Side-chain swaps in a minibinder against a nucleoside diphosphate kinase regulator

A tyrosine on one strand of the target offered a binder both an aromatic face and a hydroxyl group, with leucines and valines nearby and charged residues beyond. The target was the nucleoside diphosphate kinase regulator of Pseudomonadaceae, possibly a single domain of it, and the binder was a 66-residue miniprotein. All structures and effects of sequence changes described here were inferred by computation, not measured.

Target sequence: MRQIAQPIITQTDYQQLDRLLDSLEEFGPAAEALEEELERAKVVPPDEAEGVVTMHSQVHCREEGSGKEYHLRLVYPNEAREEGTVSVLTPVGSALLGQTIGQRVECTAPGGKTLHLSLLELEPTAKAVGY

Starting binder: GITFEEFEELVGDVPSDNSEVAMDLMLKYGNIYYKYKEGDMTEEEALEELEKLKEKYLEIVRAAQQ

The binder met the target mainly through its second helix, where M23 and L27 both touched that tyrosine, the target's Y70. Each variant carried one swap and was compared with the incumbent, the best design up to that point.

1. The swap L27M changed a leucine in the binder's second helix that lay against the target's Y70, L72, V86 and V92. Relative to the incumbent, the variant was predicted to bind worse. Methionine kept Y70, L72 and V92 but lost V86. Elsewhere, the binder's D24 lost its bonds to the target's K68 and Y70, and the binder's Y34 lost its hydrogen bond to the target's L89 backbone. Branched leucine probably seated the helix better than the more flexible methionine.

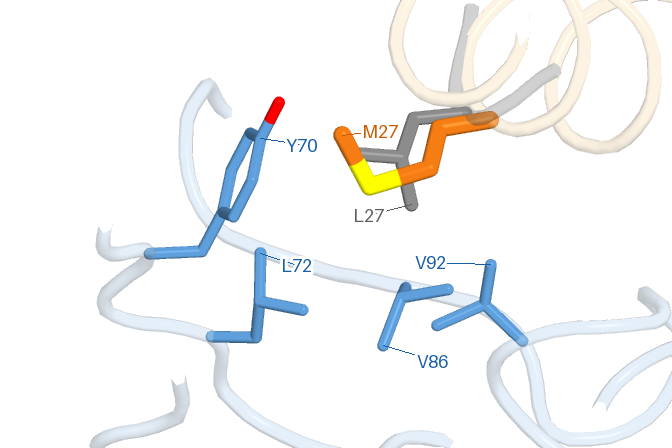
L27M beside the target's Y70, L72, V86 and V92, with the old side chain gray, the new one orange and target residues blue. The close-ups each come from a single predicted structure, whose polar contacts are dashed; the text goes by what most predictions agree on, which may be fewer bonds.

2. S19E replaced a serine near the start of the same helix, which hydrogen-bonded to the target's E63 and to the backbone of its S66. With this swap, affinity was expected to fall. Glutamate touched the target's G65 and L115 and formed a salt bridge with its K113, but gave up the serine's hydrogen bonds and brought a negative charge close to E63. The binder's M23 also lost contact with E63. The new ion pair apparently could not offset these costs.

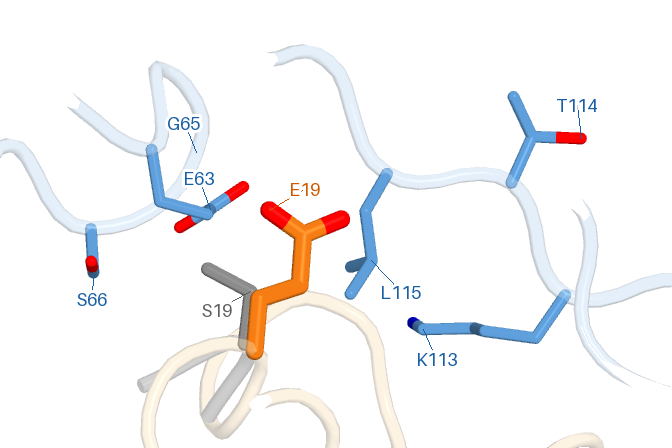
S19E with the target's E63, G65, S66, K113 and L115.

3. K28E reversed the charge of a second-helix lysine that had no consistent contact with the target. The modelled result was essentially unaltered binding, and the incumbent stayed. Glutamate found no lasting partner either, which suggested that charge at this position mattered little to the interface.

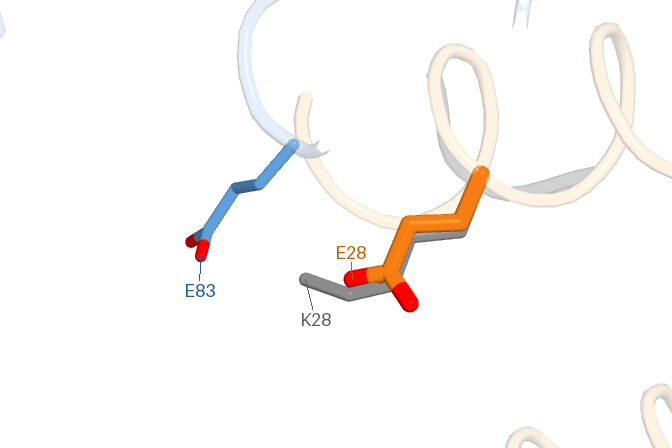
K28E and the target's E83.

4. M23Y put an aromatic ring in place of the methionine that nestled among the target's E63, Y70, V92, L115 and L117. With tyrosine there, the binder plausibly bound worse, according to the prediction. The complex could not be modelled with confidence, so no new contacts could be assigned. A rigid ring may have been hard to accommodate where a flexible chain had fitted.

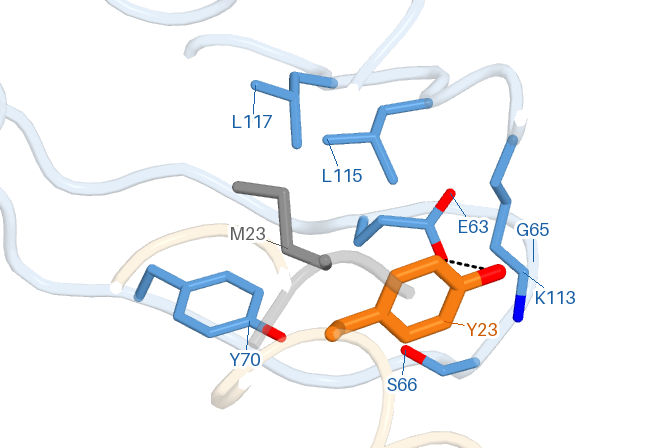
M23Y with target residues including E63, Y70, L115 and L117.

5. Y34F removed the hydroxyl from a tyrosine farther along the second helix, which touched the target's P77, L89 and T90 and hydrogen-bonded to the L89 backbone. The variant was computed to bind more strongly and became the incumbent. Phenylalanine kept the same neighbours without the hydrogen bond, while the binder's A22 lost contact with the target's K113. The contacts did not explain the gain, although a partly buried hydroxyl can cost more in lost hydration than its bond repays.

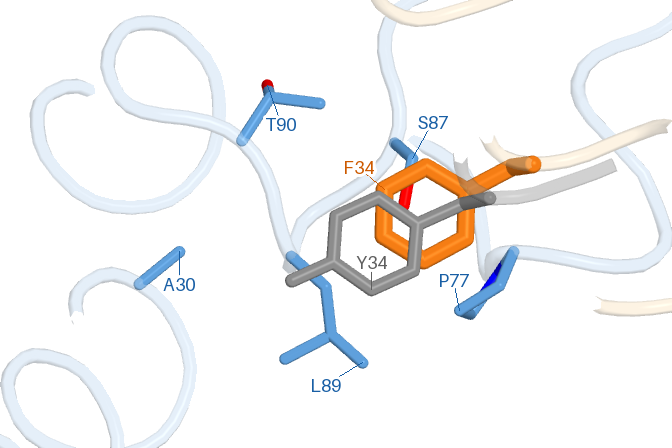
Y34F with the target's P77, S87, L89 and T90.

6. E20Q neutralized a second-helix glutamate that lay against the target's K68 and formed a salt bridge with it. Against the Y34F incumbent, predicted binding was about the same, and the swap was not kept. Glutamine still touched K68 but could not form the ion pair. That bridge therefore seemed to contribute little, as is common where water competes for charged groups.

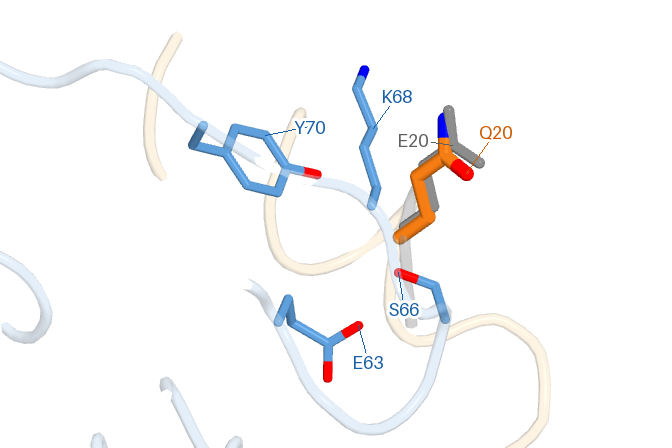
E20Q with the target's K68 and nearby E63, S66 and Y70.

7. M23F returned to the methionine held among the target's E63, Y70, V92, L115 and L117. Affinity was expected to fall with phenylalanine in its place. The ring reached all the same residues, and the binder's A22 and Y29 gained contacts with the target's K113 and P110, respectively. Nothing in these contacts accounted for the decline. Taken with the tyrosine variant, it suggested that the pocket suited a pliable chain better than a ring, with or without a hydroxyl.

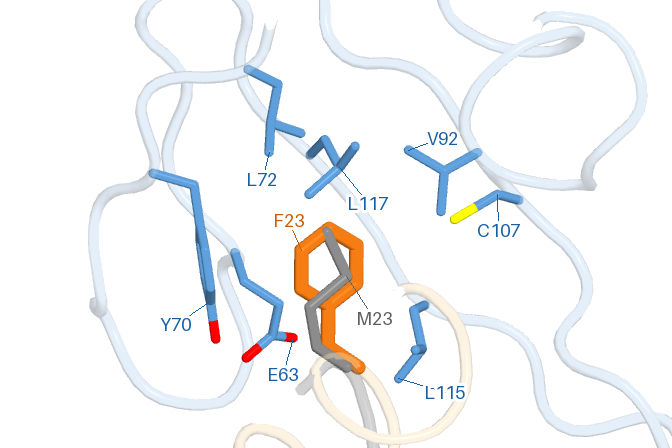
M23F among the target's E63, Y70, V92, L115 and L117.

8. S19P exchanged the serine bonded to the target's E63 and S66 backbone for proline. The modelled outcome was impaired binding. Proline rested against the target's E63, G65 and S66, but it had no hydrogen to donate to a bond. Both replacements at this position had lost the serine's hydrogen bonds, which pointed to the small hydroxyl as the useful feature.

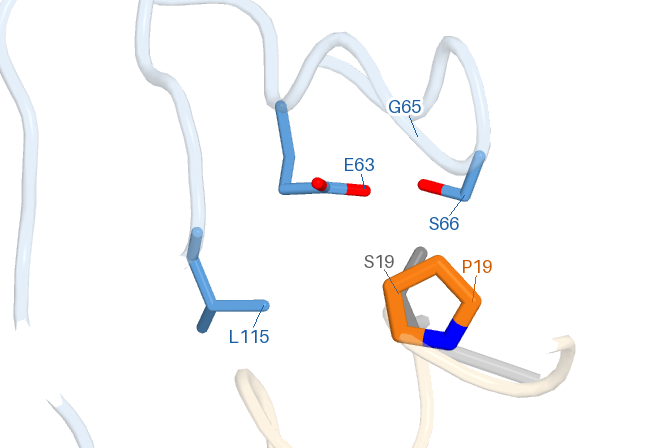
S19P with the target's E63, G65 and S66.

9. G30Q added a side chain midway along the second helix, where glycine only grazed the target's T90. With glutamine in place, the binder was predicted to bind better, and Y34F/G30Q became the incumbent. The new residue hydrogen-bonded to the backbone of the target's T85 and S87 and lay against V86 and T90. The binder's neighbouring N31 gained contact with the target's R81 and bonds to its A80 backbone and T85 side chain. Some contacts lapsed: binder E8 with target P110, binder F34 with target L89, and binder E38 with target P77. Glutamine probably filled a gap and satisfied exposed backbone groups on the strand, and it also favors a helix more than glycine does.

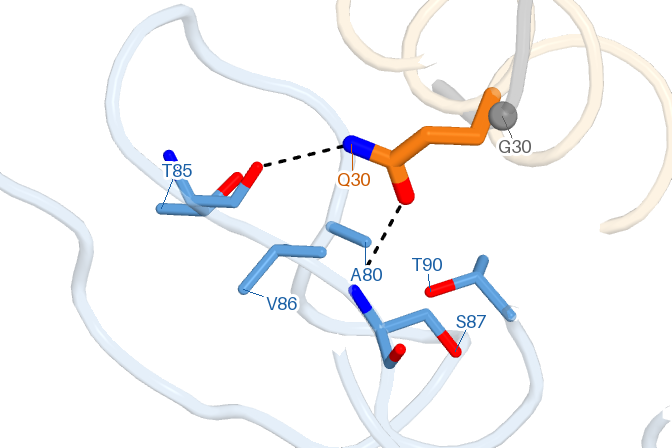
G30Q with the target's T85, V86, S87 and T90.

10. D40I replaced an aspartate in the loop after the second helix, which formed a salt bridge with the target's R81. The variant was expected to bind more weakly than the incumbent. Isoleucine touched R81 but offered nothing to its charge. Unlike the bridge made by the binder's E20, this one appeared to be worth keeping.

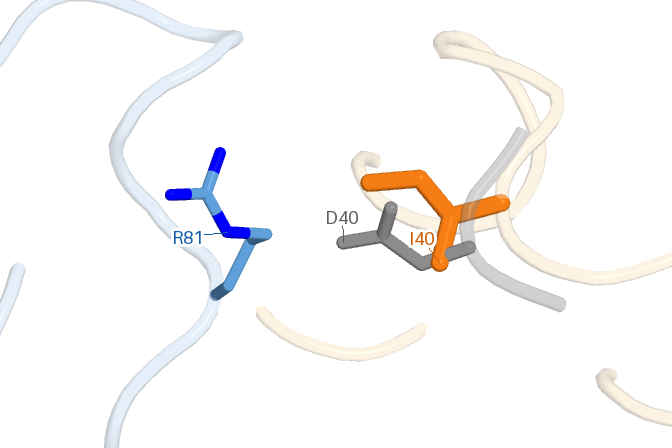
D40I beside the target's R81.

11. N31Q lengthened a second-helix asparagine by one methylene. In the incumbent, that residue touched the target's R81 and hydrogen-bonded to the backbone of A80, E82 and T85 and to the T85 side chain. Predicted binding was far worse. Glutamine retained only the bond to the E82 backbone. Among other changes, the binder's G12, M26 and L27 lost their contacts with the target's K113, L115 and V86, respectively, although the binder's E38 gained a salt bridge with R81. The longer chain probably fitted poorly against this loop and disturbed the wider interface.

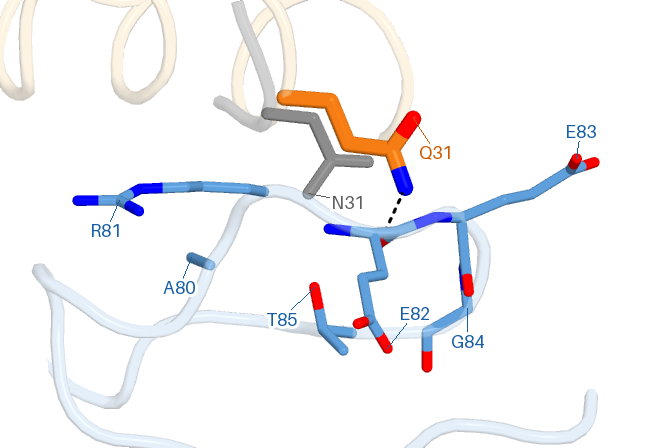
N31Q with the target's A80, R81, E82 and T85.

12. D24M removed a second-helix aspartate that formed a salt bridge with the target's K68 and a hydrogen bond with its Y70. Computed affinity fell sharply. Methionine made no lasting contact with the target. The binder's V11, G12 and M23 also lost contact with the target's P110, K113 and V92, respectively, and new contacts elsewhere did not compensate. The short carboxylate had probably anchored the helix by engaging the lysine and the tyrosine hydroxyl together.

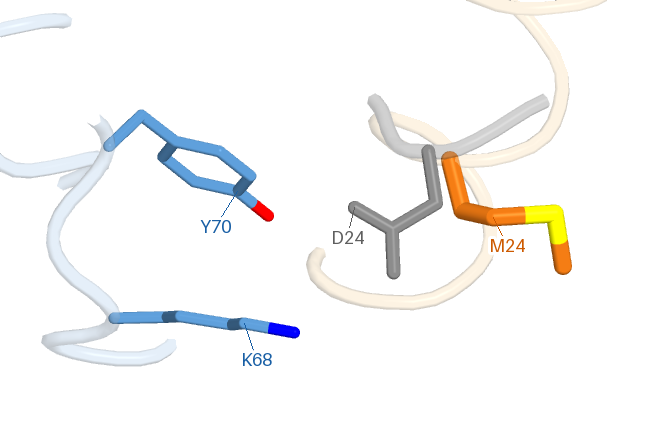
D24M with the target's K68 and Y70.

13. N31S shortened the asparagine that engaged the target's A80, R81, E82 and T85. The modelled result was severely impaired binding. Serine held no stable contact with the target, and the binder's L27 lost the target's V86. In the first helix, the binder's V11 left the target's P110, while G12 traded its bond to K113 for one to the P110 backbone. Serine was probably too small to reach the loop, so size seemed to matter here in both directions.

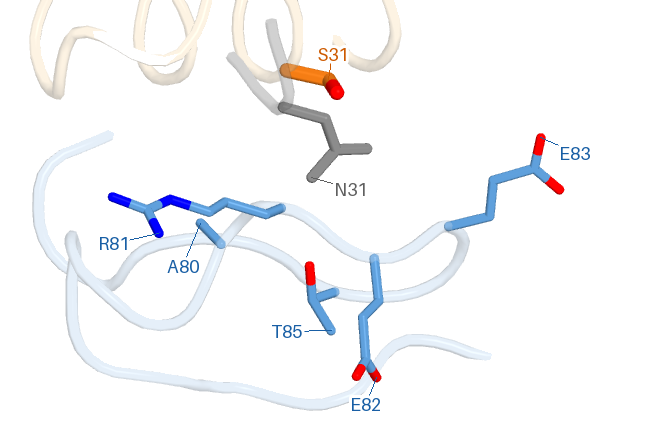
N31S with the target's A80, R81, E82 and T85.

14. G12T altered a glycine in the binder's first helix whose backbone hydrogen-bonded to the target's K113. With threonine in place, the prediction was for poorer binding. The new side chain touched the target's P110 and G111, but the bond to K113 disappeared, as did the contact between the binder's M26 and the target's P91. Glycine may have allowed a backbone shape or a close approach that β-branched threonine could not match.

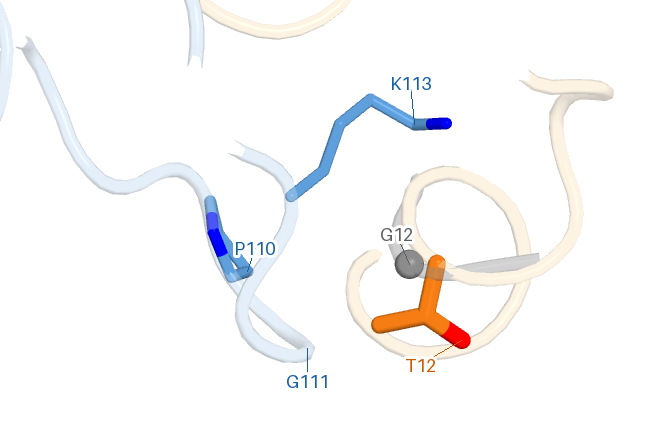
G12T with the target's P110, G111 and K113.

15. M23Y was tried again, now on the Y34F/G30Q incumbent, in which the methionine touched the target's Y70, V92, L115 and L117. The variant was expected to bind far more weakly. The binder shifted on the target, and tyrosine met E63, Y70 and L117 but not V92 or L115. The binder's V11, G12 and S19 lost their links to the target's P110, K113 and E63, respectively, while Y29, Q30 and N31 of the binder picked up other contacts. The ring seemed to displace the helix instead of settling into the pocket.

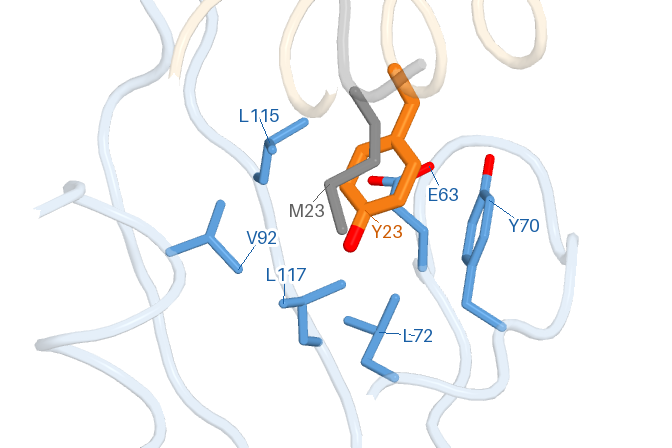
M23Y with the target's E63, Y70, V92, L115 and L117.

16. N31I put a branched hydrocarbon in place of the asparagine that touched the target's R81 and hydrogen-bonded to A80, E82 and T85. Relative to the incumbent, the variant was predicted to bind better, and Y34F/G30Q/N31I took over. Isoleucine gave up those hydrogen bonds and lay against the target's R81 and E82, while the binder's F34 regained the target's L89. Charged residues have nonpolar stems against which a hydrocarbon can rest. Isoleucine is close to asparagine in length, whereas glutamine is longer and serine shorter, so fit probably counted for more here than polarity.

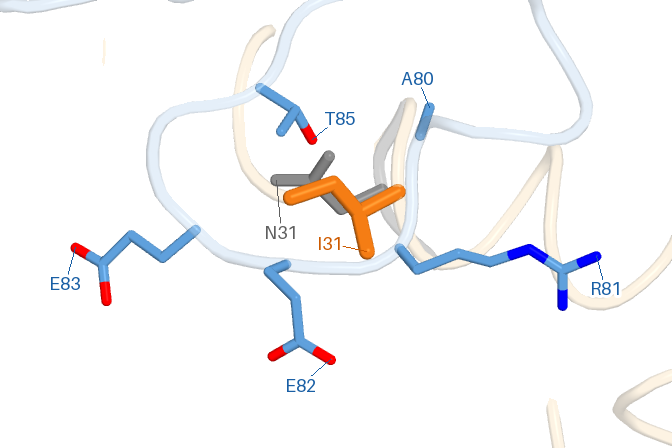
N31I with the target's R81 and E82 and nearby A80 and T85.

17. G12T was repeated on the new incumbent, where the glycine backbone still bonded to the target's K113. Affinity was expected to fall, and the incumbent stood. Threonine touched only the target's G111. As before, the K113 bond was lost and the binder's M26 parted from the target's P91, which supported the inference that this position had little tolerance for a branched side chain.

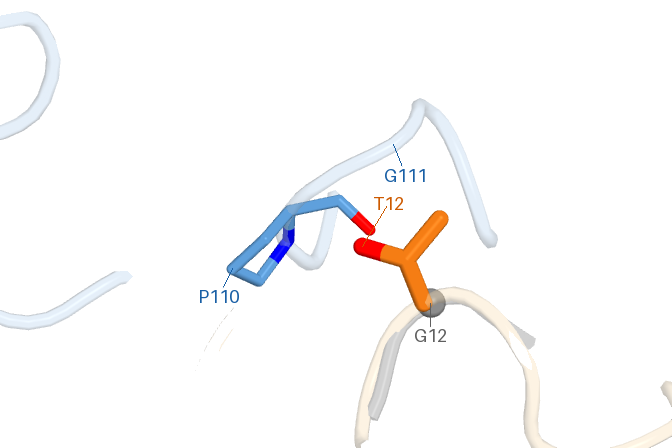
G12T with the target's P110 and G111.

The best design overall carried Y34F/G30Q/N31I. It was predicted to bind far better than the starting binder, and its interface was modelled with confidence.

Final binder: GITFEEFEELVGDVPSDNSEVAMDLMLKYQIIYFKYKEGDMTEEEALEELEKLKEKYLEIVRAAQQ

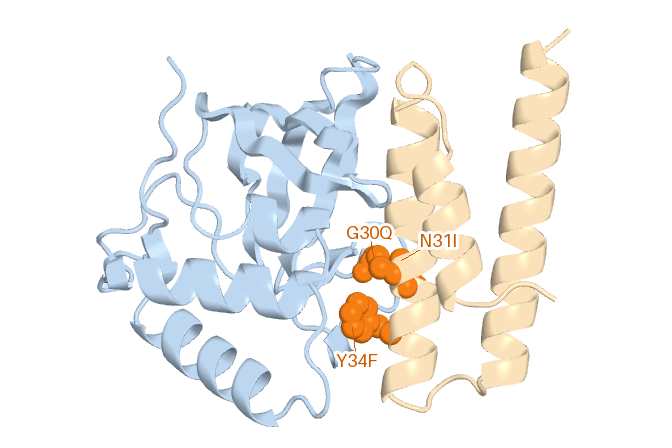
The final complex, with the target pale blue, the binder pale orange and the side chains that differ from the start shown as orange spheres.

The predictions favored a helix with closely fitted nonpolar side chains at its centre. Binder position 23 preferred flexible methionine among the target's Y70, V92, L115 and L117, and position 27 preferred leucine against Y70, L72 and V86. The binder's M26 covered the target's P91, A109, P110 and L115, although it was never varied. Farther along, the favored binder residues were glutamine at 30 to bond with the target's T85 and S87 backbone, isoleucine at 31 against its R81 and E82, and phenylalanine at 34 near its P77 and L89.

Around this core, the predictions favored binder aspartates at 24, for the target's K68 and Y70, and at 40, for its R81. They also favored serine at 19 for the target's E63 and S66, and glycine at 12 for a backbone bond to its K113. The charge swaps at binder positions 20 and 28 made little predicted difference. The changes to avoid were aromatic rings at 23, methionine at 27, glutamate or proline at 19, threonine at 12, a side chain too long or too short at 31, and a hydrophobic replacement for either aspartate.